The binder covered a patch on a bilaterian protein deglycase where a stretch of loop lay beside the end of a short helix and the residues following it. The surface mixed small and hydrophobic side chains with charged ones, and a 68-residue minibinder approached it with two helices.

The target sequence was: SMSPTALVIIADGSEEIEAVVVIDVLRRAGVYVTVAGLTDDVTVTCSRNVKIQPDVNIATAAKNVPYDVIILPGGLKGANAMSKATSVKDLLTDQDKSCRLIGAICAAPMVLKSHDIGAGRNVTSYPAFKDELSEMFVYNDYDVVVDGHVVTSRGPGTAMKFALKVVRLLCGDDVTNTTASALLFKL

The starting binder sequence was: MEKLIKVQGKEYTKQELLDTLREGLKKSKNKEVRKLYMEMLRLVVAGDDPNMEEKVNEIADKIKGILQ

All structures and effects described here were computational, with a predicted interface standing in for an assay. Each variant was built on the best design so far, called the template, and compared with it. Residues numbered above 100 belong to the target, and the rest to the binder.

In the starting model, R22 on the first helix lay against target G120 and R121, hydrogen bonded to the G120 backbone and formed a salt bridge with D147, though it also sat near the like charge of R121. L25 rested on target A119. On the second helix, M38 lay across target M136, F137 and V138, R42 hydrogen bonded to the backbone of S134, and V45 touched V138.

The first variant combined Q15E and K27A, at first-helix positions that had no steady contact with the target. It was predicted to bind more tightly than the starting design, and became the template. Neither new residue engaged the target, so the contacts did not explain the gain. Both substitutions made the binder's net charge more negative, but their effects were not separated.

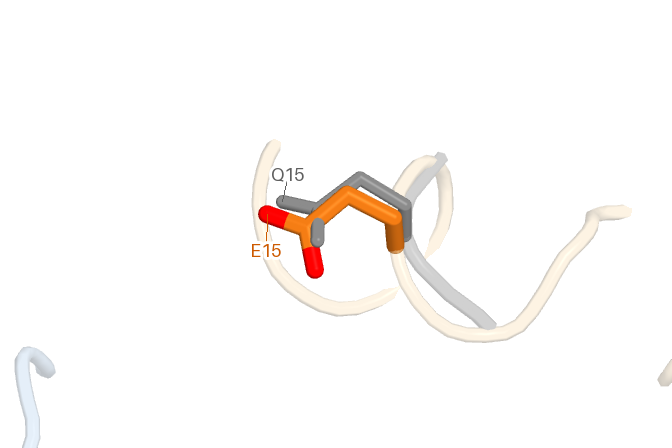
The Q15E site, with no target residue near enough to draw; in the close-ups the old side chain is gray, the new one orange and target residues blue. Dashes in these pictures mark polar contacts in a single prediction; some don't hold up in repeat predictions, and the text doesn't count them.

L25W and R34F introduced aromatic rings in place of the leucine on target A119 and a second-helix arginine that only grazed D116 and M136. Modelling placed this variant far below the template, and yielded no reliable binding arrangement. Tryptophan may have been too bulky for the space over A119, although the loss of charge at position 34 could also have contributed.

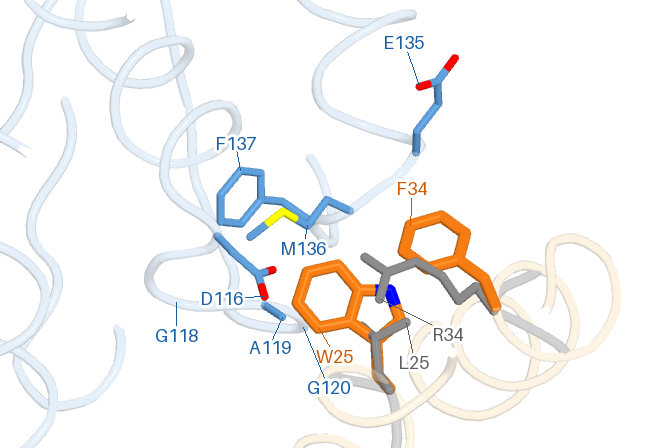
L25W and R34F overlaid on the template's pose, near target D116, A119, G120, E135, M136 and F137.

R22Y replaced the arginine that lay on target G120 and R121 and paired with D147, while M38P replaced the methionine spanning M136 to V138. As a result, predicted affinity fell sharply, and the binder could not be placed with confidence. Tyrosine cannot form a salt bridge, and proline within a helix interrupts its backbone hydrogen bonding, so either substitution might have sufficed.

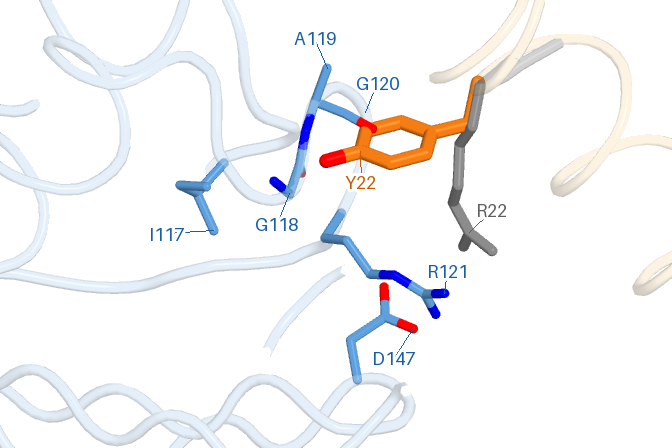
R22Y overlaid on the template's pose, near target A119, G120, R121 and D147.

The next variant carried K14R, M38V and V45S. K14, on the first helix, had no steady target contact, whereas M38 touched target M136, F137 and V138, and V45 touched V138. After these substitutions, the binder showed a gain in predicted affinity, and all three were carried forward. R14 remained out of contact, V38 touched only M136, and S45 formed a hydrogen bond with target N122. Elsewhere, L41 settled against target G120 and R42 lost its bond to the S134 backbone. The smaller side chains may have let the second helix seat differently, with serine supplying a polar partner that valine could not, but no single substitution could be credited.

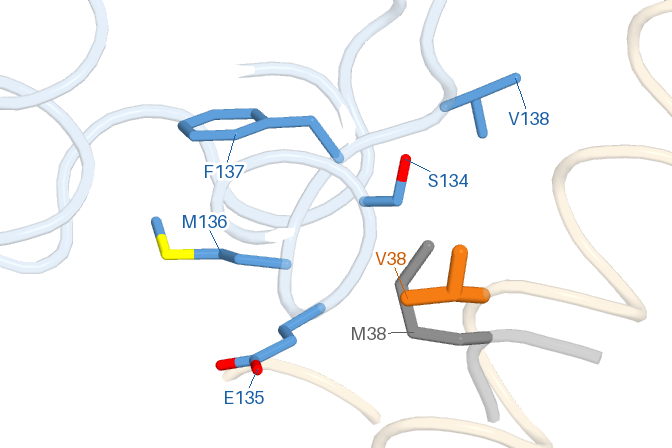
M38V beside target S134, E135, M136, F137 and V138.

K26R, L41V and R42N were then made together. K26, on the first helix, had only brushed target D116, while L41 rested on G120 and R42 on V138. The computed verdict was much worse, with no dependable model of the complex. Both second-helix substitutions shortened a contacting side chain, and valine and asparagine also favor helices less than the residues they replaced. Lost reach or a less stable helix was therefore a plausible cause.

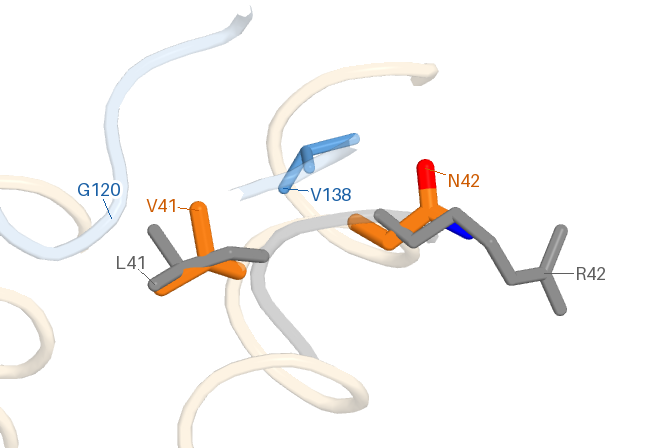
L41V and R42N with target G120 and V138.

R42Y was examined alone, replacing the arginine that lay against target V138. This variant was predicted to bind far less tightly than the template. Y42 still touched V138, so keeping that contact was evidently not enough. The flexible, positively charged arginine may have suited this site, near the acidic target E135, better than a rigid neutral ring, though the contacts themselves did not reveal the reason.

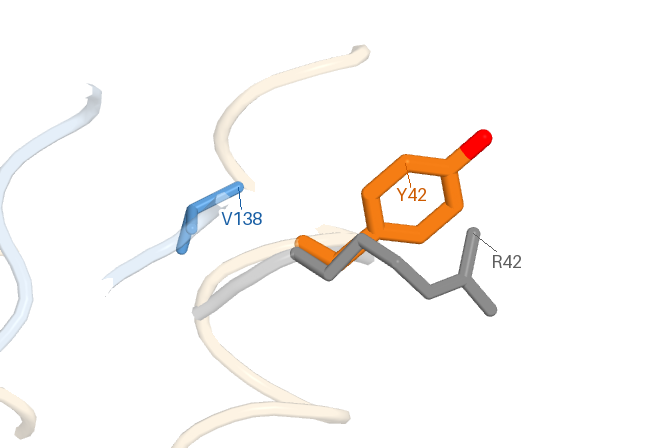
R42Y beside target V138.

R22Q and R34L removed two positive charges. In this template R22 lay on target G120 and R121, close to the charge of the latter, and R34 made glancing contact with D116 and M136. The calculation ranked the pair well below the template and found no convincing pose. Glutamine should have eased any repulsion from R121, but such relief, if it occurred, did not offset the cost of replacing both arginines.

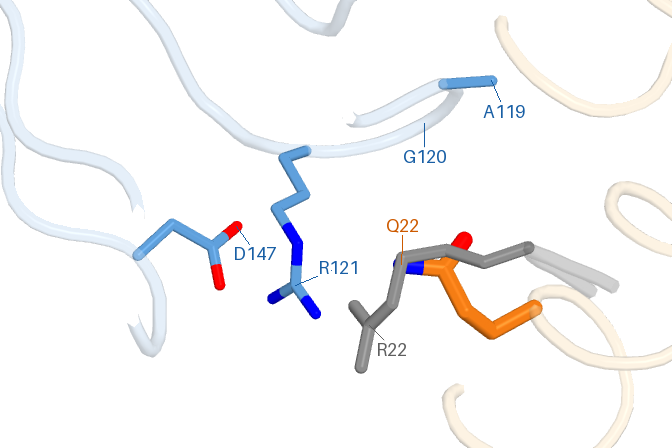
R22Q near target A119, G120, R121 and D147.

L25Q, L41F and R42Y altered the residues resting on target A119, G120 and V138, respectively. With these substitutions, computed affinity dropped steeply and the binder's position became uncertain. R42Y had already caused a large predicted loss alone and could account for the result. A polar amide over A119 and a large ring against G120 may have added to it, but this variant could not show that.

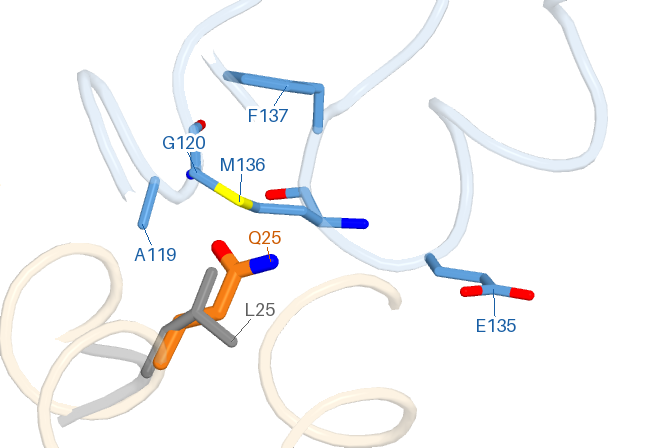
L25Q overlaid on the template's pose, near target A119, G120, E135, M136 and F137.

E11D shortened an acidic residue on the binder's second strand that had no steady contact with the target. After this substitution, the binder was expected to show about the same affinity as the template, which was retained. D11 likewise made no lasting contact, and a charge-preserving change away from the interface probably had little to disturb.

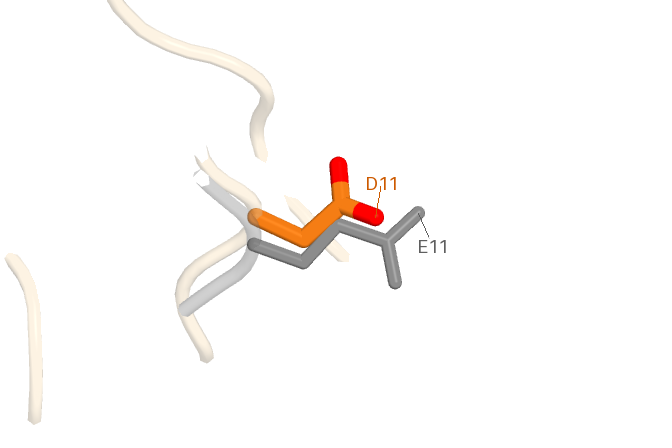
The E11D site, with no target residue near enough to draw.

V38L and R42M changed the second-helix residues touching target M136 and V138. The prediction for this pair was far worse, and no trustworthy complex emerged. Methionine kept much of arginine's length and flexibility but not its charge, so the result was consistent with a need for arginine at position 42. Leucine, which branches farther from the backbone than valine, might also have fitted poorly against M136.

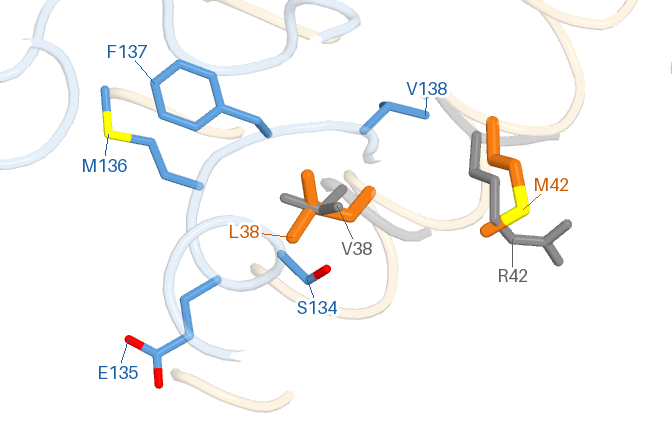
V38L and R42M near target S134, E135, M136, F137 and V138.

V38I added a single methylene group to the valine that touched target M136. The variant was predicted to bind more tightly than the template, and replaced it. I38 kept the contact with M136 and also reached E135. Because this substitution was made alone, the gain could be assigned to it. Isoleucine probably filled a little more space at the end of the target helix while preserving valine's branching next to the backbone.

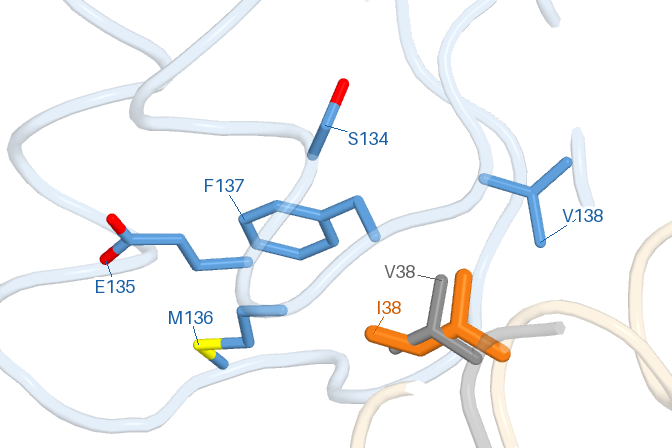
V38I beside target S134, E135, M136, F137 and V138.

K26R was next made by itself, at the lysine that only skimmed target D116. Modelling placed it level with the template, so K26 was kept. R26 formed both a salt bridge with D116 and a hydrogen bond to its backbone, yet these brought no clear predicted benefit. At the edge of an interface, such bonds may only just repay the cost of displacing water and ordering a long side chain. The result also suggested that L41V or R42N, rather than K26R, lay behind the earlier loss when they were combined.

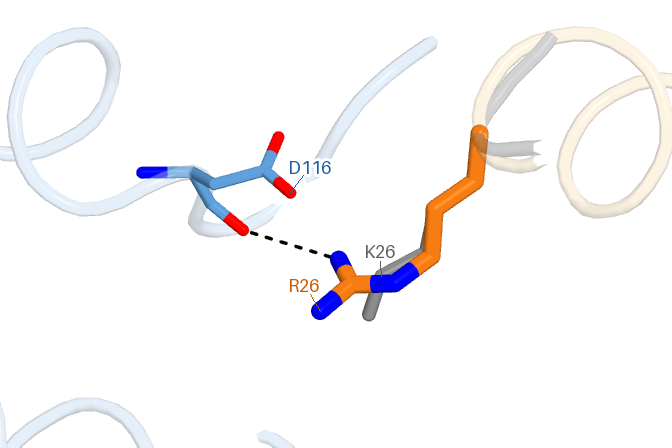
K26R beside target D116.

R22L, L25K and R42H replaced the arginine on target G120 and R121, the leucine on A119 and the arginine on V138. Predicted affinity decreased greatly as a result, and the model gave no secure placement for the binder. Lysine put a charge where a hydrophobic contact had been, while both arginines gave way to shorter, largely uncharged residues. The contributions could not be disentangled.

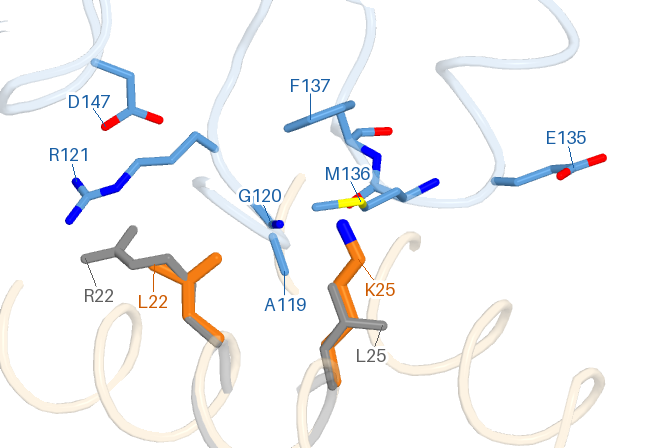
R22L and L25K overlaid on the template's pose, near target A119, G120, R121, M136 and D147.

R22Q was then paired with R34Y. R22 still lay on target G120 and R121, and R34 now made only marginal contact with E135 and M136. After these substitutions, the binder showed a large loss in computed affinity, with no well-defined pose. An aromatic residue at position 34 thus fared much as leucine had alongside Q22. The shared R22Q was a natural suspect, but both variants also lacked R34, which might have mattered electrostatically near the acidic target surface.

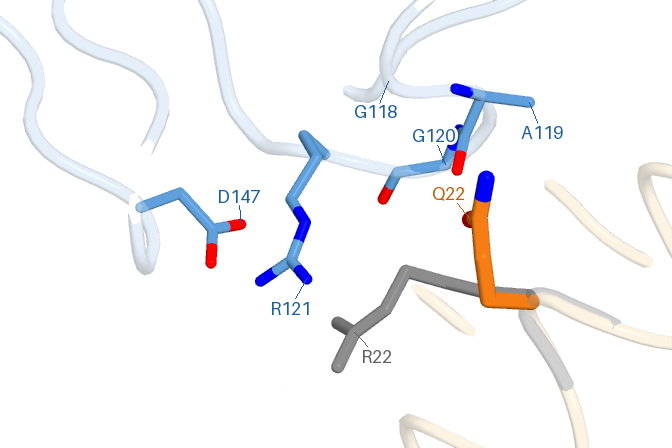
R22Q overlaid on the template's pose, near target A119, G120, R121 and D147.

Another variant combined E15Q, I38V and D48N. Neither E15 nor the loop residue D48 contacted the target steadily, whereas I38 touched E135 and M136. Here the computed call was much worse. V38 touched only M136, Q15 and N48 stayed out of contact, and R22 regained its salt bridge with target D147 without rescuing the design. Reversing V38I probably explained part of the loss. The other substitutions removed negative charge, the opposite of the shift in the first variant, so net charge may have contributed in a way the contacts did not show.

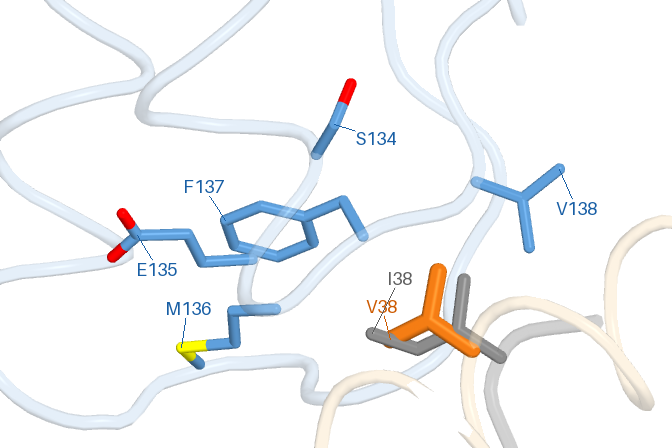
I38V beside target S134, E135, M136, F137 and V138.

R22Y, K26Y and I38L changed the arginine on target G120 and R121, the lysine at the fringe of D116 and the isoleucine on E135 and M136. This variant was expected to bind much less tightly than the template, and its orientation on the target was unresolved. Y22 and L38 had each appeared in an earlier variant with a large predicted loss, but never alone. Losing the charge at position 22 and moving the branch point at position 38 both remained plausible causes.

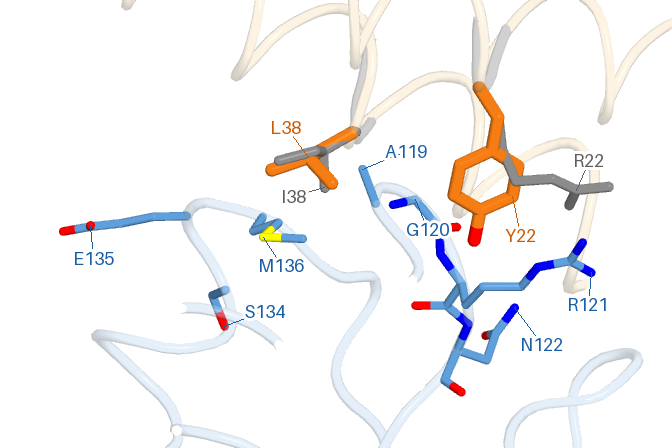
R22Y and I38L overlaid on the template's pose, near target G120, R121, N122, E135 and M136.

L25F enlarged the leucine that rested on target A119. The prediction placed it below the template, which was kept, although the loss was milder than those of the other variants altered at this position. F25 touched M136 as well as A119, while I38 gained contact with target F137 and lost it with E135. The ring may have crowded its neighbor out of a more favorable position, so that additional contact gave a poorer fit.

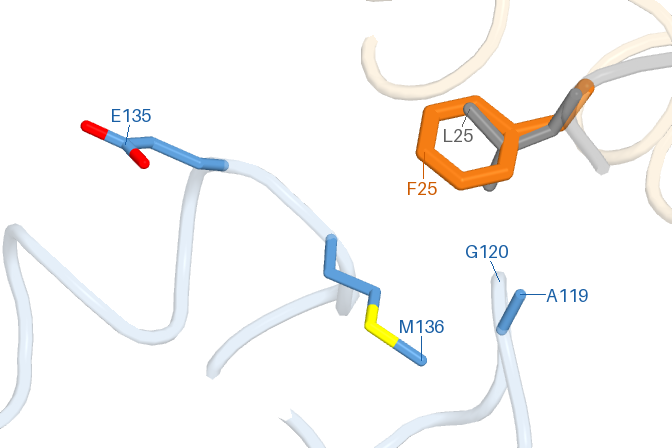
L25F near target A119, G120, E135 and M136.

The best design overall was the template established by V38I. It differed from the start by K14R, Q15E, K27A, M38I and V45S, had a confidently modelled interface, and was predicted to bind far better than the starting design.

Its sequence was: MEKLIKVQGKEYTREELLDTLREGLKASKNKEVRKLYIEMLRLVSAGDDPNMEEKVNEIADKIKGILQ

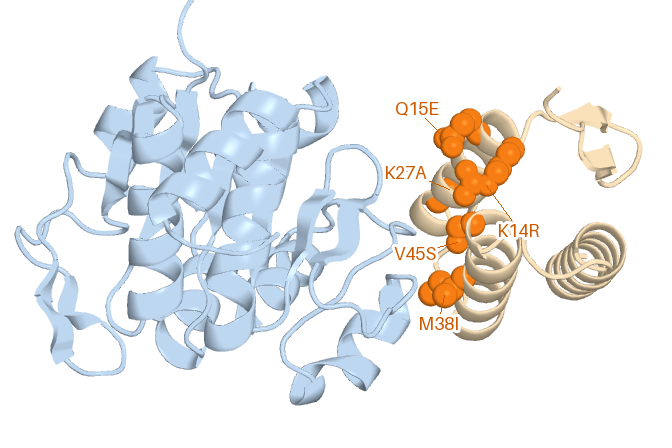
The final complex, with the target in pale blue, the binder in pale orange and the side chains that differ from the start as orange spheres.

Taken together, the predictions favored a binder whose interface was carried by positions 22, 25, 38, 41, 42 and 45. Single substitutions gave the firmest evidence, preferring isoleucine to valine at 38 against target E135 and M136, leucine to phenylalanine at 25 over A119, and arginine to tyrosine at 42 beside V138. Combined substitutions gave weaker support to arginine at 22 along target G120 and R121, leucine at 41 against G120, and a small hydrogen-bonding serine at 45 facing N122. R34 was never replaced without a large predicted loss, though never on its own, and a more negative charge away from the interface may have helped.

The predictions argued against aromatic bulk at 25 or 42 and, less directly, against polar residues at 25, proline or leucine at 38, and removal of the interface arginines. An added salt bridge to target D116 offered no clear advantage. On this surface, the models favored closely fitting aliphatic side chains flanked by arginines over larger residues that simply touched more of the target.